An exposed helical surface poses an awkward chemical problem: its greasy patches lie among polar and charged side chains, so a binder has to cover the first while accommodating the second. Here that surface belongs to a DUF3486 family protein from the Terrabacteria group, possibly just one domain of it, and the binder is a 63-residue miniprotein with two helices.

Target sequence: MREPEHHHLPAWVRRAFGQARPILADQLDALTGDARTQFERGIDDITSRINEGKFSQAFNYPQLILHGQELYRQQRREQAEAARAQRSLESARRRVQEALRDGAGRLTPEISARLNKSLRAADGVESVKAVEADVRQALDAAHGVEERRRDREISRTKSRIQKTATSSEPAEDWQDVLRRLQEQMTADESA

Starting binder: MKKKKKKKKDDSFPFRFSKKAFARLLRFYYTEGKKVLKKSGNEELFKKLKKKLKEIYKRFEKR

Predicted complex (target, then binder):
């Protein structure tokens, strides 16, 4: 950062900068990218005006420091959001990779190769989610054929069982539940 | 940049470490503003400066 260097710099201006300088320097060290460049320009602008003899501009250091704090808070939020987005992307990729690995025996080599290629080309959360949907659809199609076969077998078994069971359990327990609820509601109305 | 000199710059900087230094800076400007603006008889401008410094400090403390 540029420092005030006016030959007749007032003592109070020199002291004002002296107190601001360590805070400004630490803010510059903490800021990165465009935020750091913008903040440094703000410091240099005050310095330039002081060097032109506009010494009252030293009263802008407190507002500049506040701005540096706001820039730092925004940078921290952006970094946290980016970190969260990166973890979400990595988690989504892992799920798709696991789904492809677990389903490898049910997918044709051509479909598996295509889906893996799509995953490698996906560079954001939305494109990875699109690949995830494609993977699920391919696996559901393969599983759907097998599931329909099993459901017919299970349905035949359940149909035989359902003829002999079912109605006594819900009716008896449910009536007891309703009775207890009514008793509780009556008691609560007394309050 | 050595870690020892910057250890206090983690999540708390510039909020915690700079707070004392910033308060000292604001008190300095209050004192100098009082000398300059009251000496010139500009009480109205000093009142505006005082209000601004209070506002700046209040915003600085927000997290």
């Amino acid at each position: 950062m540029r420092e005030p260097e006016h030959h007749h710099l007032p003592a109070w201006v020199r002291r004002a900068f002296g107190q601001a300088r360590p805070i400004l320097a630490d803010q510059l060290d903490a800021l990165t990218g465009d935020a750091r460049t913008q903040f440094e320009r703000g410091i240099d602008d005050i310095t330039s005006r002081i060097n032109e003899g506009k010494f009252s501009q030293a009263f802008n250091y407190p507002q500049l420091i506040l701005h540096g704090q706001e820039l730092y808070r925004q940078q921290r939020r952006e970094q946290a959001e980016a970190a969260r987005a990166q973890r979400s992307l990595e988690s989504a990729r892992r799920r798709v990779q696991e789904a492809l690995r677990d389903g490898a025996g049910r997918l044709t080599p051509e479909i598996s190769a295509r889906l893996n290629k799509s995953l490698r080309a996906a560079d954001g959360v939305e494109s990875v989610k699109a690949v995830e949907a494609d993977v699920r659809q391919a696996l559901d199609a393969a599983h759907g054929v097998e599931e329909r076969r099993r459901d017919r077998e299970i349905s035949r078994t359940k149909s035989r069982i359902q003829k002999t069971a079912t109605s006594s359990e819900p009716a008896e327990d449910w009536q007891d539940v309703l009775r207890r609820l009514q008793e509780q509601m009556t008691a609560d109305e007394s309050a | 940049m050595k870690k020892k000199k910057k250890k206090k710059k983690d999540d708390s900087f510039p909020f915690r470490f700079s707070k004392k230094a910033f308060a000292r800076l604001l008190r300095f400007y209050y004192t100098e503003g009082k000398k300059v603006l009251k000496k010139s008889g500009n009480e109205e401008l000093f009142k505006k400066l005082k209000k601004k410094l209070k506002e700046i400090y209040k915003r600085f403390e927000k997290r």

Each round applies mutations to the template, the best design so far, and compares the result with it. All structures and binding effects come from generating and evaluating computer models, with nothing measured.

## Round 1: F15Y

Phe15, in the binder's first helix, rests against the target's Gln69. With F15Y the ranking is essentially unchanged, and the template stays. The tyrosine finds no consistent partner, which suggests that the original contact contributes little.

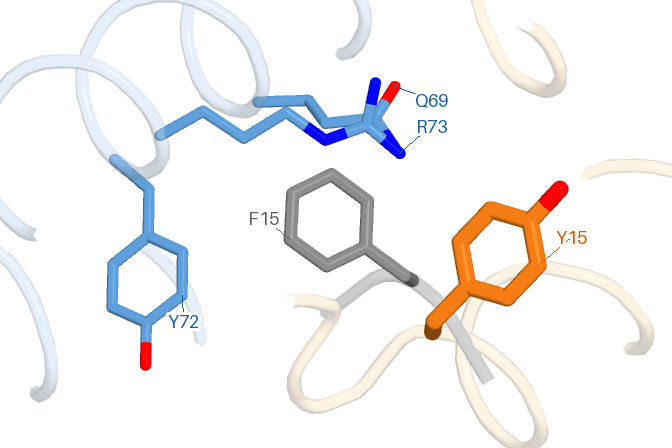
F15Y beside target Gln69, Tyr72 and Arg73, with the old side chain gray, the new one orange and target residues blue. Throughout, dashed lines are the polar contacts of just the one model drawn; the discussion ignores those that don't recur across predictions.

## Round 2: I56K

I56K puts a charge in the second helix, where Ile56 nestles against target Pro62, Gln63 and Leu66. The variant is predicted to bind more weakly. Lysine keeps only Leu66, the binder shifts, and its Arg59 loses a salt bridge to target Glu70. A branched hydrocarbon probably covers this largely nonpolar patch better than a flexible, charged chain.

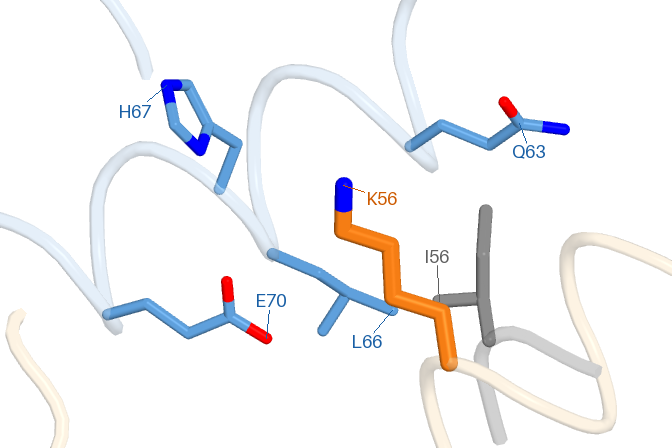
I56K with target Gln63, Leu66, His67 and Glu70.

## Round 3: K9F/I56P

K9F changes a lysine with no lasting target contact, while I56P replaces the isoleucine on target Pro62, Gln63 and Leu66. This pair ranks worse. Phe9 finds no partner, Pro56 reaches only Leu66, and the binder moves. Proline is short and disrupts helical hydrogen bonding, making it the likelier cause, though it is not tested alone.

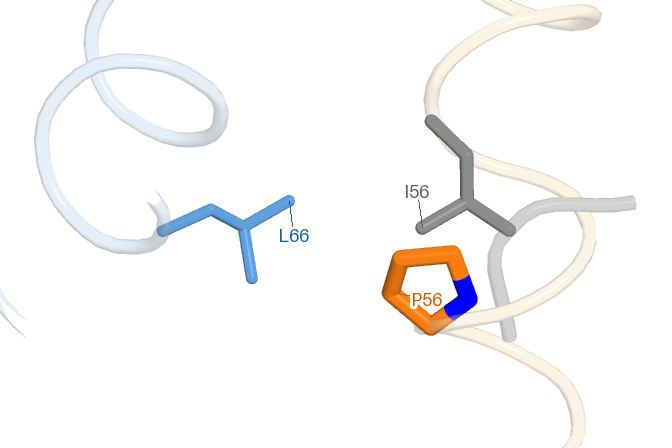
I56P next to target Leu66.

## Round 4: L49K/K52R

In the second helix, Leu49 lies against target Phe59 and Lys52 just grazes target Gln63. Weaker binding is predicted for L49K/K52R. Lys49 still meets Phe59 and adds a hydrogen bond to target Asn60, but Arg52 has no stable contact and the binder repositions. The new bond may not repay the cost of putting a charge against an aromatic patch.

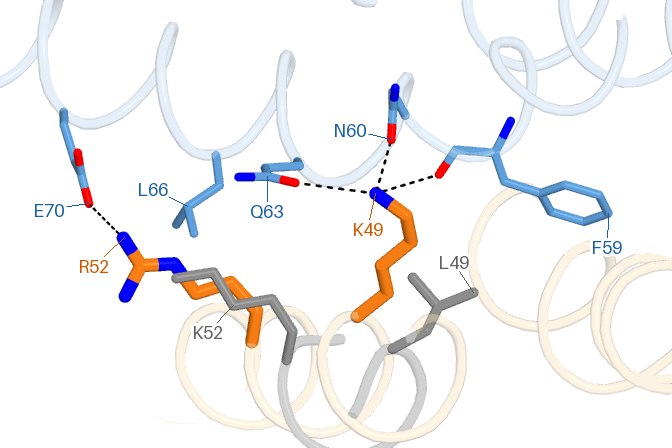
L49K/K52R among target Phe59, Asn60, Gln63, Leu66 and Glu70.

## Round 5: F28L/L49A

F28L/L49A shrinks two binder side chains: Phe28, which sits among target Trp12, Arg15, Ala16 and Gln19, and Leu49, on target Phe59. The design ranks far worse, and the model cannot place it reliably. Removing nonpolar surface at both sites plausibly undermines docking, but their separate shares are unknown.

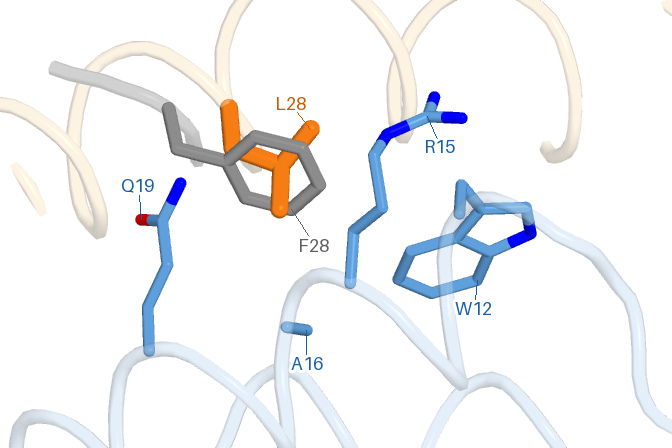
F28L with target Trp12, Arg15, Ala16 and Gln19.

## Round 6: G33H/K52R

Binder Gly33 only brushes target Phe59, as Lys52 does target Gln63. G33H/K52R is predicted to bind much more weakly. No trustworthy arrangement emerges, so there are no contacts to explain it. Histidine might crowd a space that glycine leaves open, although Arg52 could also contribute.

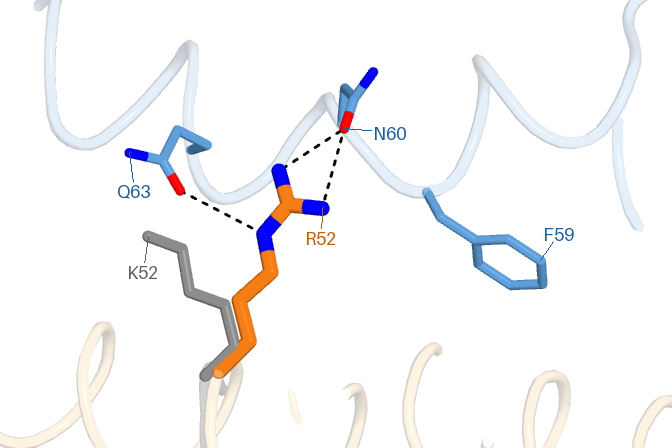
K52R near target Phe59, Asn60 and Gln63.

## Round 7: F22L/L25M

F22L/L25M alters the middle of the first helix, where Phe22 covers target Pro62 and Ile65, and Leu25 meets target Gln19 and Ala20. The result ranks worse. Leu22 loses touch with the target, while Met25 keeps its predecessor's partners and extends to Pro62 and Ile65. A flexible methionine may be a poor substitute for the ring that covered them.

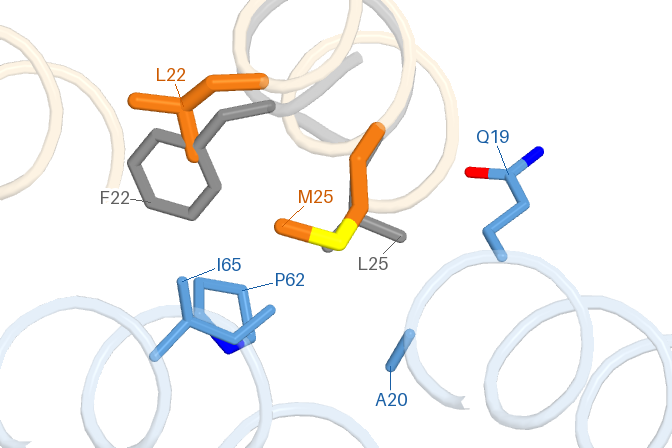
F22L/L25M against target Gln19, Ala20, Pro62 and Ile65.

## Round 8: K4A/S18Q

Lys4 sits in a binder loop with no regular target contact, and Ser18, in the first helix, scarcely reaches target Ile23. K4A/S18Q is predicted to bind more tightly and becomes the template. Gln18 now leans on Ile23, whereas Ala4 stays clear of the target. Glutamine's longer reach is the likelier explanation, though the mutations are not separated. The gain comes even as binder Arg59 loses its salt bridge to target Glu70.

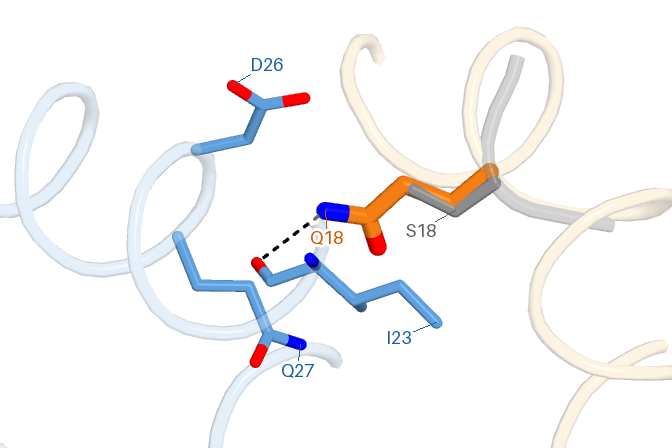
S18Q beside target Ile23, Asp26 and Gln27.

## Round 9: F15D/R59I

In this template, Phe15 makes only glancing contact with target Gln69, and Arg59 lies along target Leu66. F15D/R59I ranks worse and is dropped. Asp15 has no steady partner, Ile59 keeps Leu66, and the binder shifts, pulling its Leu25 off target Gln19. Both mutations make the binder less positive and one removes a ring, but the contacts do not show which matters.

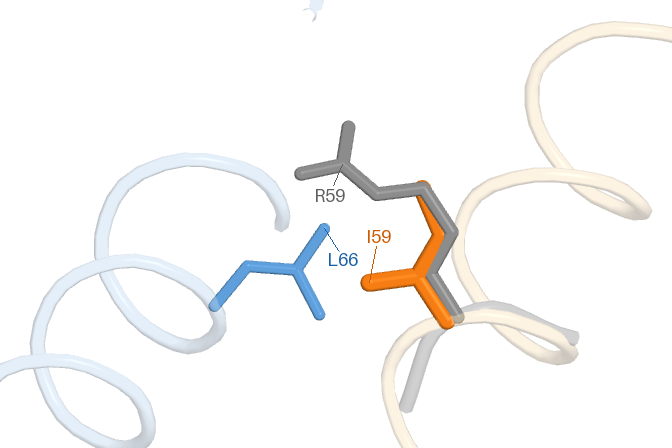
R59I next to target Leu66.

## Round 10: P14W/K52H

P14W/K52H replaces a first-helix proline that touches target Tyr72 and the lysine at the fringe of target Gln63. Predicted binding tightens, and this design takes over as the template. Trp14 spreads across target Gln27, Ala30 and Tyr72, while His52 remains marginal. Nearby, binder Asp11 gains a hydrogen bond to Tyr72 and a salt bridge to target Arg76. The broad indole ring, perhaps helped by the removal of proline from a helix, probably drives the gain, though His52 may share in it.

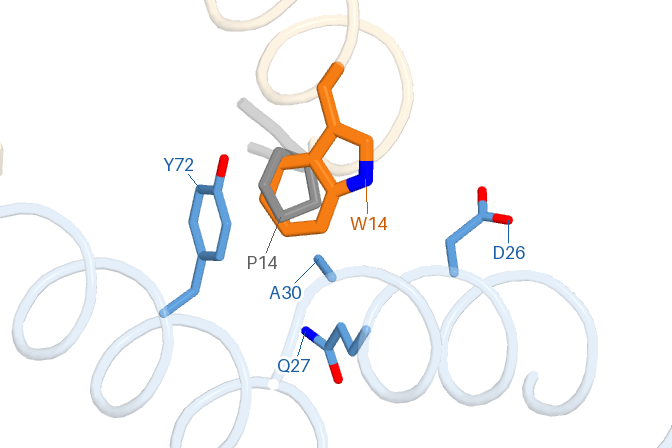
P14W with target Asp26, Gln27, Ala30 and Tyr72.

## Round 11: L49H

L49H changes only the leucine on target Phe59. The variant ranks worse. Histidine still contacts Phe59, and new contacts appear elsewhere, so lost packing is not an evident explanation. More likely, the polar imidazole is costlier than leucine to shield from water.

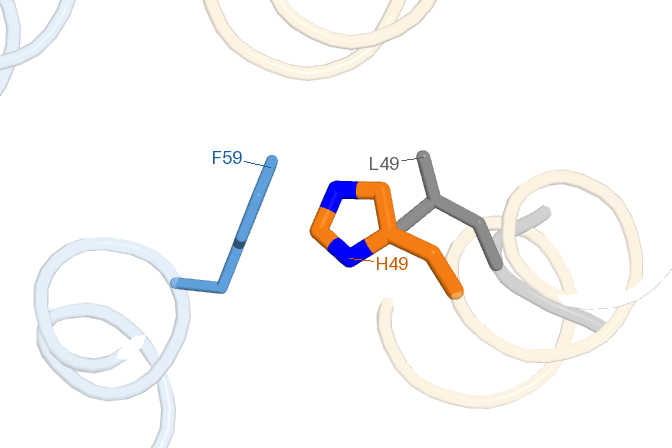
L49H against target Phe59.

## Round 12: Y29L

Tyr29, in the first helix, touches target Ala16, Ala58, Phe59 and Pro62 and hydrogen-bonds to the backbone of Ala58. Y29L is predicted to bind more tightly, making it the new template. Leucine retains just Phe59 and Pro62, and binder Glu32 loses its salt bridge to target Arg15. However, binder Leu25 gains contact with Ala16 and a backbone hydrogen bond to target Gln19. The smaller side chain may let the helix settle more comfortably.

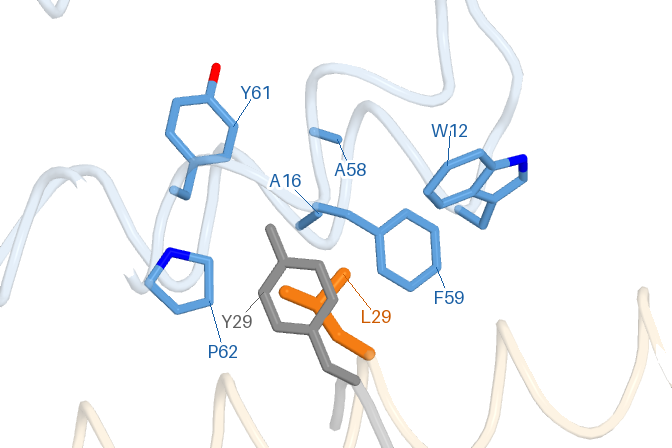
Y29L among target Trp12, Ala16, Ala58, Phe59, Tyr61 and Pro62.

## Round 13: L49H

L49H returns, now on the template carrying Leu29, with Leu49 still resting on target Phe59. This time the design ranks far worse. His49 again keeps that contact, while binder Glu32 leaves target Trp12. The size of the drop is not clear from the contacts, but its direction supports a preference for leucine over polar side chains here.

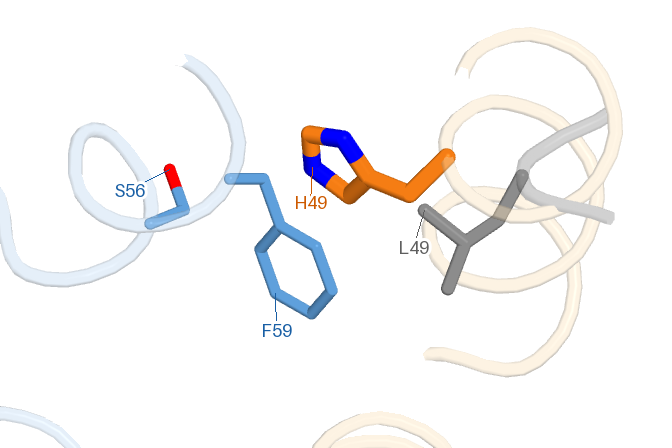
L49H near target Ser56 and Phe59.

## Round 14: L26I/R59K

Binder Leu26 touches target Pro62, while Arg59 lies on target Leu66 and, in this template, again pairs with Glu70. L26I/R59K leaves predicted binding about where it was, so neither mutation is kept. Ile26 holds Pro62, and Lys59 holds Leu66 without the salt bridge. That ion pair appears dispensable, perhaps because water competes well for exposed charges.

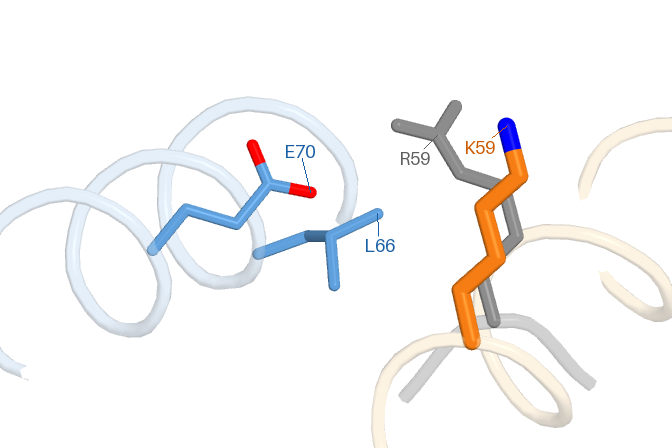
R59K with target Leu66 and Glu70.

## Round 15: D11Y/V36Q

D11Y/V36Q replaces the aspartate bonded to target Tyr72 and Arg76, along with a first-helix valine that has no persistent target contact. The ranking hardly moves, and the template stands. Tyr11 lies against both of the aspartate's partners, and Gln36 skims target Trp12. Aromatic packing may roughly compensate for the lost polar bonds.

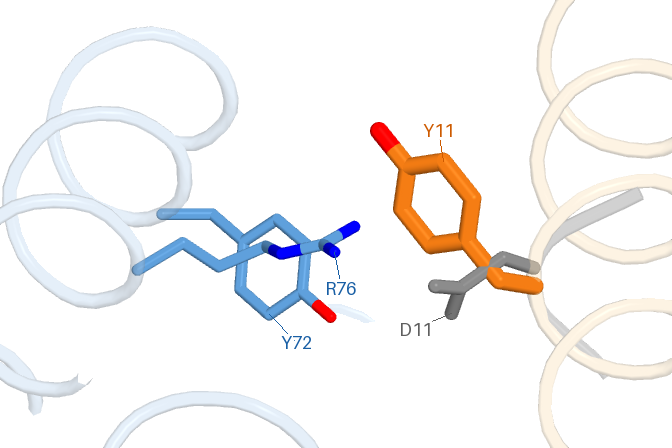
D11Y beside target Tyr72 and Arg76.

## Round 16: K6L/V36Q

Neither Lys6, in a binder loop, nor Val36 holds a steady contact with the target. K6L/V36Q ranks level with the template and is not adopted. Leu6 finds no partner and Gln36 again only brushes target Trp12, so both positions seem peripheral.

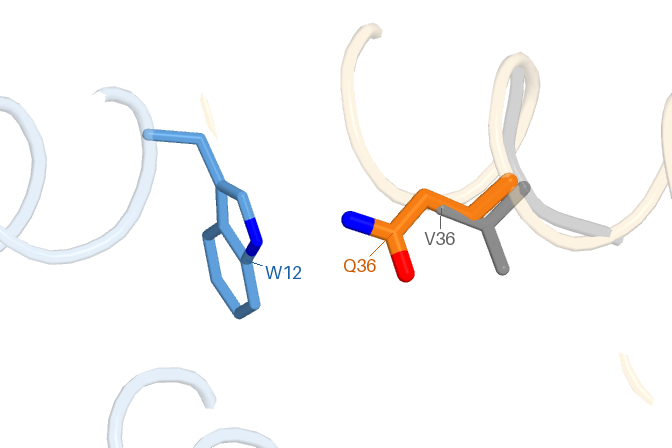
V36Q near target Trp12.

## What this target wants

The best design comes from round 12 and carries K4A/P14W/S18Q/Y29L/K52H. It ranks far better than the start, and its interface is modelled with confidence.

Its sequence: MKKAKKKKKDDSFWFRFQKKAFARLLRFLYTEGKKVLKKSGNEELFKKLKKHLKEIYKRFEKR

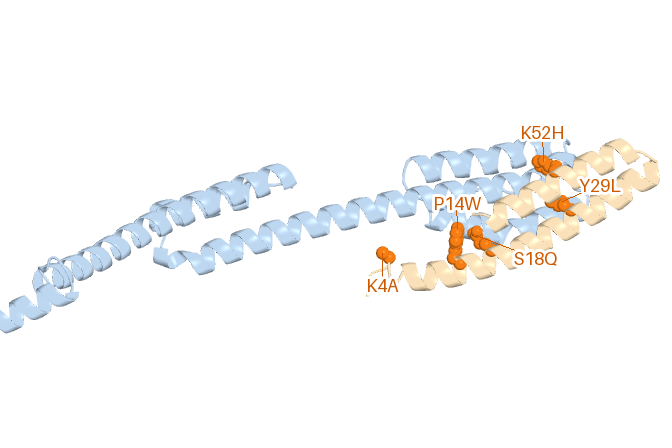
The whole final complex, with the target pale blue, the binder pale orange and side chains that differ from the start as orange spheres.

The predictions favor a largely nonpolar stripe along the binder's first helix. Phe22 covers target Pro62 and Ile65, Leu25 meets target Ala16, Gln19 and Ala20, and Phe28 lies by target Trp12 and Arg15. Leucine beats tyrosine at binder position 29, facing target Phe59 and Pro62. Further along the site, the favored design has a large aromatic at 14 for target Gln27 and Tyr72, and glutamine at 18 to reach target Ile23, though each arrived with a second mutation.

On the second helix, the predictions favor aliphatic side chains: Leu49 on target Phe59, and Ile56 on target Pro62 and Gln63. They disfavor polar or charged replacements at these positions and, on the weaker evidence of paired mutations, proline at 56, bulk at 33 and smaller residues at 22 or 28. The salt bridges appear more negotiable, and well-fitted nonpolar packing seems to count for more than an extra polar bond.